User: The target is a bacterial SRPBCC family protein.

Target sequence: MPLTLFQGLTSPEQVLSPHRLAREQIVPIPLECVFDFFADAGNLESITPPWLNFRIVTPRPIEMRQGTLIDYVIRWSGIPLRWRTEIREWNPPHKFVDVQLIGPYRLWHHLHEFEECEVGGKPATRMRDVVHYALPATGVSWLAHDLVVRKDLGRIFDFRRDAIDACFGMKGGDANQRIHAQNNA

Starting nanobody, numbered sequentially along the chain: EVQLQASGGGLVQAGGSLRLSCAASGRTLKFFSVAWFRQAPGKEREFVTAIAWIDGSTSYTDSVKGRFTISRDNAKNTVYLEMNSLKPEDTAVYYCATAIAGNPRGSSFERFKTYWGQGTQVTVSS

A model of the two together, with the target as the first chain:
């Protein structure tokens, strides 16, 4: 089964010391509205960097629930890569977990958490992303995947943060945008 | 996938009015902004106006403020552009476009994946 050589592990405890990426972001939108955004898998294309050419190939509509499988393609250095994700946990409106079943990682486990909070006395949402990952780098170039992959993931999640801030409001990584100037409708 | 159908273009005398429509299908627009862009002959496509679906906020380029009004009809999944006091320099092909954005600025349509409708011709005669 040549195409199954990259069947990944799906739990962080299956790897001795997985890498960890964690991001937290507050958006000035109520919890249920934010979760509704992520409940539509098609919206993920809009917050993924354009240089990945991310495209969902699973036929739509996609019903998001525990066990849902999502197939997509990205282009990495010109090479199309197919990726299969499973929604391992689905606990609206507070949490979901997606894992890679088939793809470029040995381990990919992505926890999404959403929690009510307030900004300036108004309803808001605290979002957390926690990714545990491991590379299949045995026999690959000694150029450490940690230097390249960690930077690439950082750039991907920086884009995601900025895209979400632009989508939902003016808070996050662009504190210098003037809210009053942007309200000249 | 979002599909956009723009309509309502035509020929009108200076000072006249037109109403453009942009009907969306395929997905709810809940998190989208819908914009109008225009492209005059020999010029680059430029931002005209946009409306964010989530809160109805709008943005207009300076040359159309006070003359153009963008609005939405949630039930019909449709955006309208009311164009009044039309000038010959408003002559262009008008395109509707949409992107997932809560801020209805032209820059949102540069940063996010943007879905484009077919153009509709607006011609304003002297």
């Amino acid at each position: 089964m040549p195409l199954t050589l990259f069947q990944g592990l799906t739990s962080p405890e299956q790897v001795l010391s997985p890498h960890r990426l964690a991001r937290e972001q507050i958006v000035p939108i109520p919890l249920e509205c934010v979760f509704d955004f992520f409940a539509d898998a098609g919206n993920l294309e809009s917050i993924t960097p354009p240089w990945l050419n991310f495209r969902i190939v699973t036929p739509r509509p996609i019903e998001m629930r525990q066990g849902t499988l999502i197939d997509y393609v990205i282009r990495w250095s010109g090479i199309p890569l197919r990726w299969r994700t499973e929604i391992r946990e689905w606990n609206p409106p507070h949490k979901f977990v997606d894992v890679q079943l088939i793809g470029p990682y040995r381990l990919w486990h992505h926890l999404h958490e959403f929690e009510e909070c307030e900004v300036g006395g108004k309803p808001a949402t605290r979002m957390r992303d926690v990714v545990h990952y491991a590379l299949p780098a045995t026999g690959v170039s000694w150029l450490a995947h940690d230097l390249v992959v960690r930077k690439d993931l950082g750039r991907i999640f920086d884009f995601r943060r900025d895209a979400i801030d632009a989508c939902f409001g003016m808070k996050g990584g662009d504190a210098n945008q003037r809210i009053h100037a942007q309200n000249n409708a | 996938e979002v599909q956009l159908q723009a309509s309502g273009g035509g020929l009108v005398q200076a000072g006249g009015s037109l109403r453009l429509s942009c009907a969306a299908s395929g997905r709810t627009l809940k998190f989208f902004s819908v914009a109008w862009f225009r492209q005059a002959p020999g010029k680059e496509r430029e931002f005209v106006t946009a409306i964010a679906w989530i809160d109805g906020s709008t943005s207009y380029t300076d040359s159309v403020k006070g003359r153009f009004t963008i609005s939405r009809d949630n039930a019909k999944n449709t955006v309208y552009l009311e164009m009044n006091s039309l000038k010959p320099e408003d002559t262009a092909v008008y395109y509707c476009a949409t992107a997932i954005a809560g801020n209805p600025r032209g820059s949102s349509f540069e940063r996010f994946k943007t879905y484009w409708g077919q153009g509709t011709q607006v011609t304003v005669s002297s």

Model: All structures and outcomes here are computational predictions, with no assay behind them.

User: Were the binder to carry Lys30 to Asp in CDR1, with Gly102 to Asn and Asn103 to Thr in CDR3, how would it fare?

Model: Likely far worse than the start, which remains the current lead. Lys30 forms a salt bridge with the target's Asp36, Gly102 makes a backbone hydrogen bond with its Cys167, and Asn103 grazes its Ala166. The variant has no reliable pose. Aspartate could repel Asp36, but this trial cannot single out one mutation.

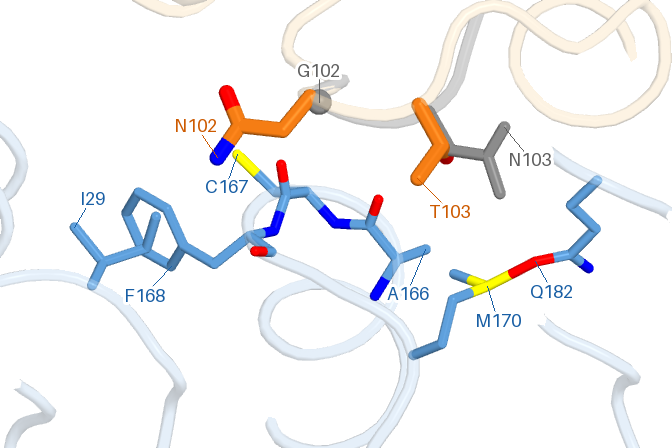
Gly102 to Asn and Asn103 to Thr, overlaid on the earlier pose near the target's Ala166, Cys167 and Met170, with old side chains gray, new ones orange and target residues blue. These views use one predicted model apiece and draw its polar contacts as dashes; the text follows the consensus of the predictions, so the two can differ.

User: Would Ala101 to Gly, Gly102 to Ser and Phe112 to Tyr, all in CDR3, compromise the binder's hold?

Model: Unlikely; the predicted hold tightens, making this the current lead. Position 102 trades its backbone bond with the target's Cys167 for one with Ala166, and serine's hydroxyl can also bond to the backbone of Ala166 and Gly169. Tyr112 keeps the packing on the target's Ala163 and Ala166, adds Phe159, and hydrogen-bonds to Asp162's backbone. Position 101 stays in light contact, while the binder's Ile100 exchanges the target's Phe37 for Ala163. The new hydroxyls plausibly help, though neither is tested alone.

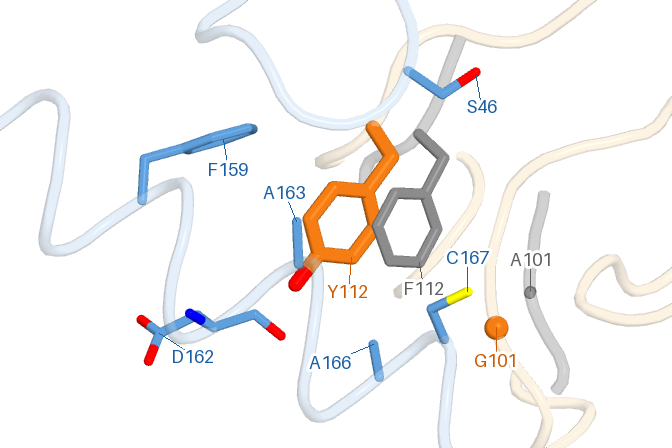
Phe112 to Tyr and Ala101 to Gly beside the target's Phe159, Asp162, Ala163, Ala166 and Cys167.

User: Would a variant with Ser108 to Tyr in CDR3 be preferred over the current lead?

Model: No, the lead is predicted to bind far better. Ser108 has no lasting target contact, and tyrosine leaves the binder without a dependable pose. The contacts don't explain it; perhaps the bulky ring disturbs the loop.

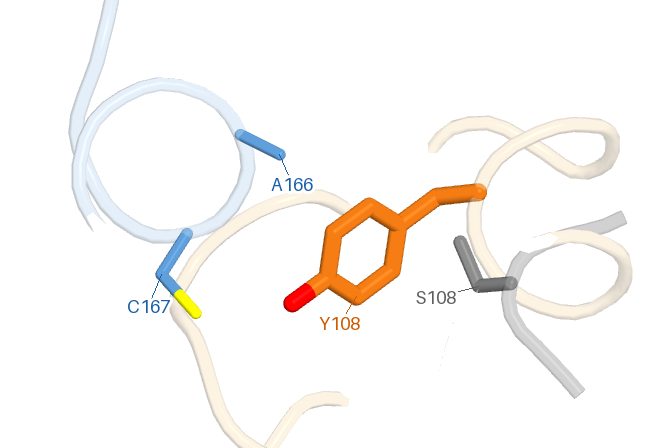
Ser108 to Tyr near the target's Ala166 and Cys167.

User: Is Phe32 to Ala in CDR1, with Ile100 to Leu and Lys113 to Arg in CDR3, worth synthesizing if my goal is higher predicted affinity?

Model: No, it is predicted to bind far worse. In the lead, Phe32 brushes the target's Asn43 and Ser46, Ile100 rests against Ser46 and Ala163, and Lys113 forms a salt bridge with Glu45. No convincing pose emerges for the variant. Losing a ring or reshaping either of the other side chains could be responsible.

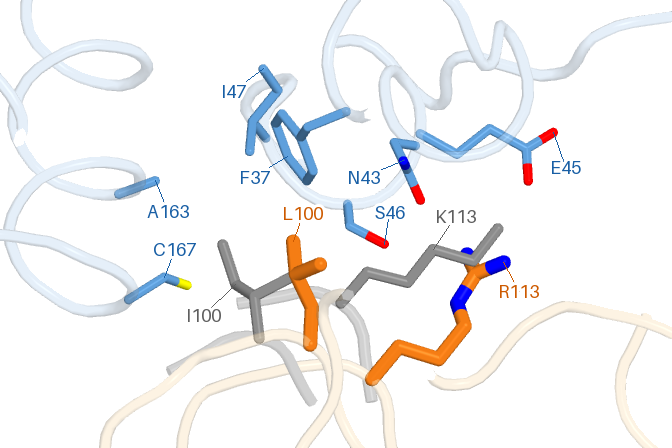
Ile100 to Leu and Lys113 to Arg near the target's Glu45, Ser46, Ala163 and Cys167.

User: Evaluate the effect of Arg105 to Ser, in CDR3, on computed affinity.

Model: Predicted affinity rises sharply, and this becomes the current lead. Neither residue keeps contact with the target, but the binder's Ile100 now packs against the target's Cys167. Removing a long, charged side chain may let the loop settle better, though the contacts hardly explain so large a gain.

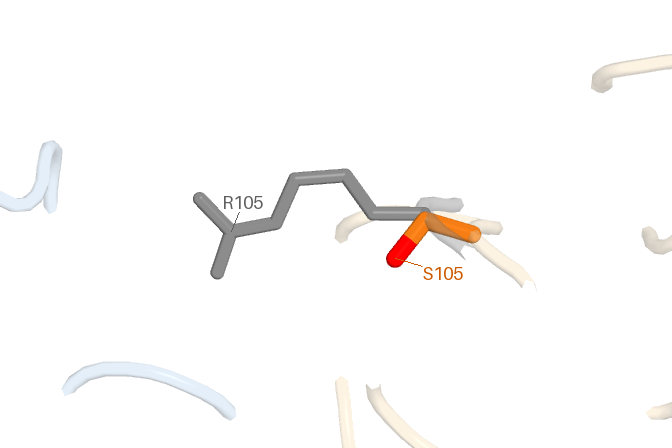
Arg105 to Ser, with no target residue close enough to draw.

User: Are Ile100 to Gly, Ser102 to Ile and Arg111 to Glu, all in CDR3, expected to make this a weaker binder?

Model: Yes, far weaker in the prediction, with no credible pose. Glycine removes the side chain lying against the target's Ser46, Ala163 and Cys167. Isoleucine lacks the hydroxyl Ser102 offers the target's backbone. Glutamate puts a like charge where Arg111 forms a salt bridge with the target's Asp162. Any of these could hurt.

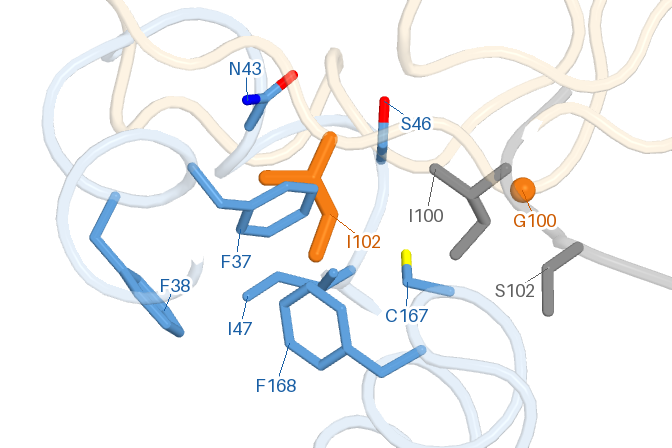
Ser102 to Ile and Ile100 to Gly, overlaid on the earlier pose near the target's Phe37, Ser46, Cys167 and Phe168.

User: How would the binder fare with Ile54 to Ser in CDR2, plus Ile100 to Val and Asn103 to Ser in CDR3?

Model: Likely far worse than the current lead, and its placement is uncertain. Ile54 makes no steady target contact, and Asn103 only skims the target's Ala166 and Met170. That makes Ile100 the natural suspect, since valine may be too short to span the target's Ser46, Ala163 and Cys167, but it never changes alone.

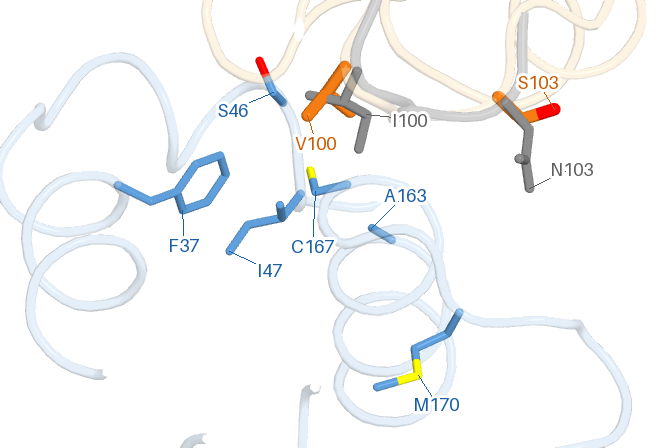
Ile100 to Val and Asn103 to Ser, overlaid on the earlier pose near the target's Ser46, Ala163, Cys167 and Met170.

User: Would Val34 to Thr in CDR1 compromise the hold?

Model: Unlikely; the modelled hold tightens, so this is now the current lead. Neither side chain engages the target. Elsewhere, the binder's Arg27 gains packing on the target's Asn43 and Ser102 gains a hydrogen bond to its Cys167 backbone, while the binder's Phe31 leaves Phe37. Threonine, similar in shape but polar, may subtly reposition the loops.

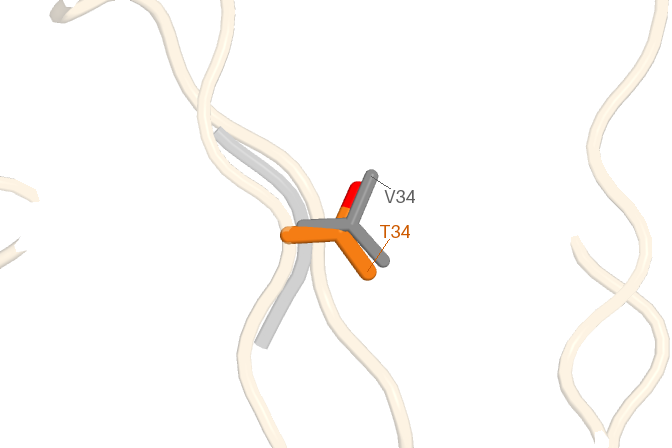
Val34 to Thr, with no target residue within drawing range.

User: Would Gly101 to Met in CDR3 be preferred for engaging the target?

Model: No, the current lead is expected to bind far better. Methionine, like glycine, only grazes the target's Ala166 and Cys167, and the pose shifts. The binder's Arg27 loses its packing on the target's Asp40 and Asn43 and its hydrogen bond to Ser46. The binder's Lys30 regains the target's Asp36, and Phe31 picks up Asp36 and Phe37, evidently without compensating. The loop may need a small residue here.

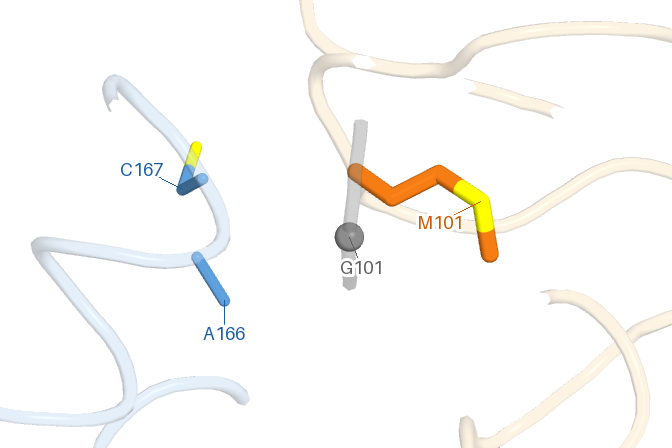
Gly101 to Met beside the target's Ala166 and Cys167.

User: On the current lead, is Ser108 to Tyr worth synthesizing?

Model: No, it is predicted to bind far worse here too. Unlike serine, tyrosine packs against the target's Ala166, but the binder shifts. Its Lys30 and Phe31 gain the same contacts as in the previous trial, while Arg27 loses the target's Asp40 and Ser46, and Phe31 loses Ile29. The added contact seems to come at the expense of the overall fit.

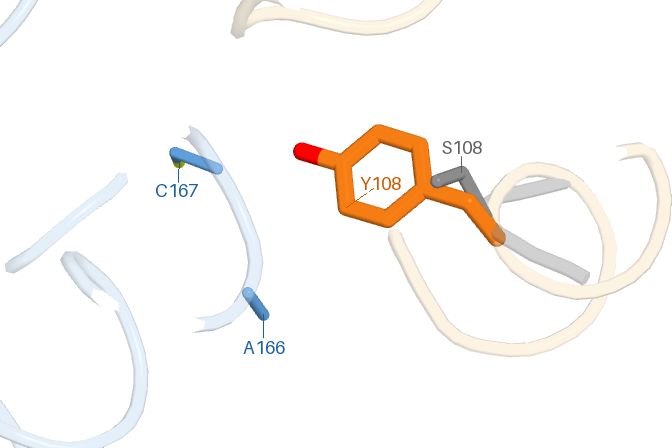
Ser108 to Tyr near the target's Ala166 and Cys167, with the old binder overlaid on the new pose.

User: What does Ala99 to Val, in CDR3, do to predicted affinity?

Model: Computed affinity decreases. Neither residue maintains target contact, but the binder's Phe31 regains the target's Phe37 and Arg27 loses its packing on Asn43, reversing two changes seen with Thr34. The branched side chain may nudge CDR1 out of place.

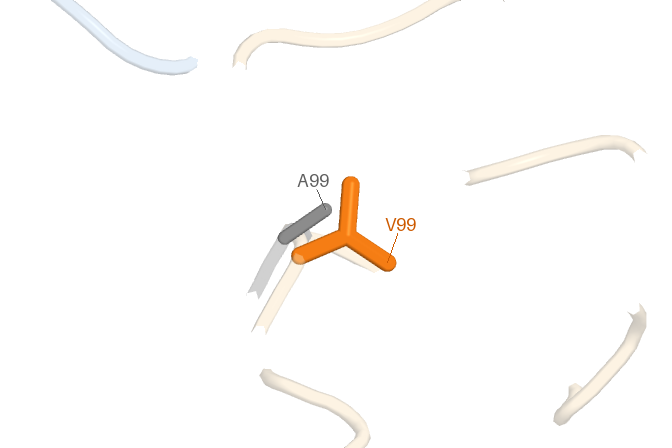
Ala99 to Val, with no target residue near enough to show.

User: Is Arg27 to Ala in CDR1 expected to make the binder weaker?

Model: Yes, it is predicted to be much weaker. Arg27 lies against the target's Asp40, Gly42 and Asn43 and hydrogen-bonds to Asn43, Ser46 and the Gly42 backbone, despite the like charge of Arg60 nearby. Alanine, short and without side-chain donors, keeps none of this. The binder's Ile100 also loses the target's Cys167.

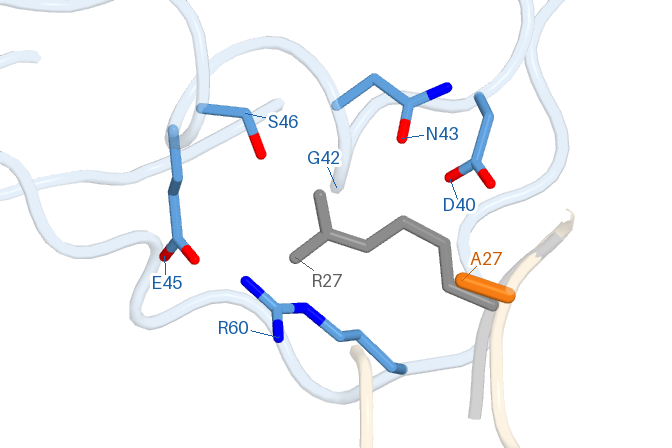
Arg27 to Ala near the target's Asp40, Gly42, Asn43, Ser46 and Arg60.

User: And how would Arg27 to Gly fare?

Model: Likely worse than the current lead, though by less than alanine. Glycine also gives up arginine's whole network, which probably accounts for both declines. Here the binder's Ile100 keeps the target's Cys167, which may explain the milder loss.

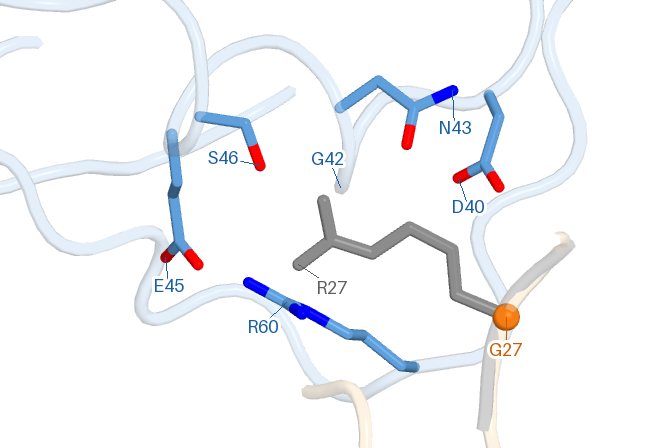
Arg27 to Gly near the target's Asp40, Gly42, Asn43, Ser46 and Arg60.

User: Would Phe32 to Ser in CDR1 compromise the hold?

Model: Yes, it likely does. Phe32 rests on the target's Ser46, whereas serine makes no lasting contact. The binder's Arg27 also stops packing against the target's Asp40 and Asn43, suggesting that the ring helps brace CDR1.

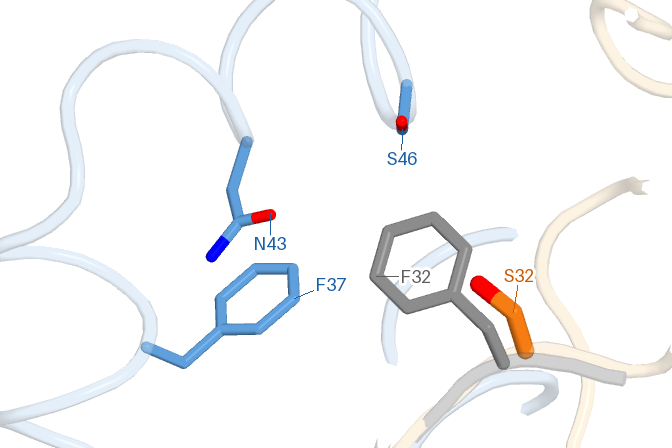
Phe32 to Ser near the target's Phe37, Asn43 and Ser46.

User: Would Arg27 to Lys in CDR1, with Tyr112 to Leu and Tyr115 to Thr in CDR3, be preferred?

Model: No, the current lead is predicted to bind far better, and the variant finds no trustworthy pose. Lysine keeps Arg27's charge but lacks its broad hydrogen-bonding group. Leucine removes the ring lying on the target's Phe159, Ala163 and Ala166, and threonine replaces a tyrosine that brushes Gly42, Glu45 and Ser46. Their effects cannot be separated.

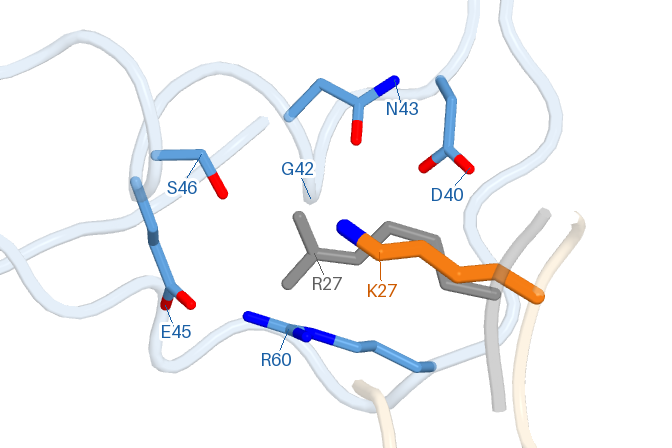
Arg27 to Lys, overlaid on the earlier pose near the target's Asp40, Gly42, Asn43 and Ser46.

User: Which design is best overall?

Model: The one carrying Val34 to Thr, Ala101 to Gly, Gly102 to Ser, Arg105 to Ser and Phe112 to Tyr. It is predicted to bind far better than the start, with a confidently modelled interface.

Final sequence: EVQLQASGGGLVQAGGSLRLSCAASGRTLKFFSTAWFRQAPGKEREFVTAIAWIDGSTSYTDSVKGRFTISRDNAKNTVYLEMNSLKPEDTAVYYCATAIGSNPSGSSFERYKTYWGQGTQVTVSS

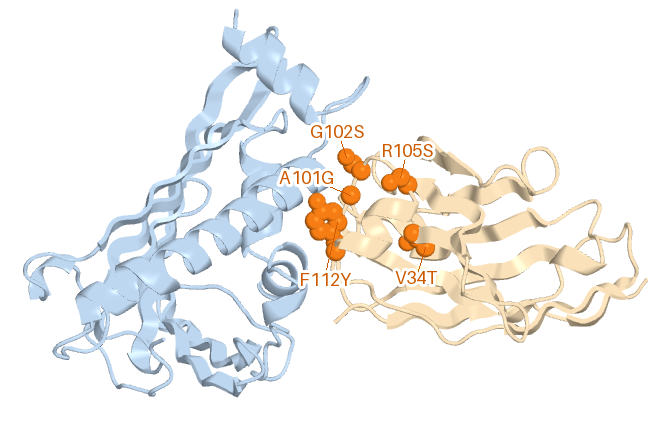
The whole final complex, with the target pale blue, the binder pale orange and side chains that differ from the start as orange spheres.

User: What does this target want from a binder?

Model: The predictions favor a binder that grips two helical patches. At the target's Asp40 to Ser46, they favor the long hydrogen-bond donor Arg27, supported by the ring of Phe32; single mutations back both.

At the target's Phe159 to Phe168, they favor hydrophobic packing from Phe31 and Ile100, an aromatic Tyr112, and a small Ser102 bonding to the backbone. The binder's Arg111 pairs with the target's Asp162, and Lys113 lies against Glu45. These preferences are less certain, since none of these positions changes alone.

Away from direct contact, the predictions favor Thr34 and Ser105. They argue against trimming Arg27 or Phe32, and against added bulk at binder positions 99, 101 and 108, even when it brings new contacts.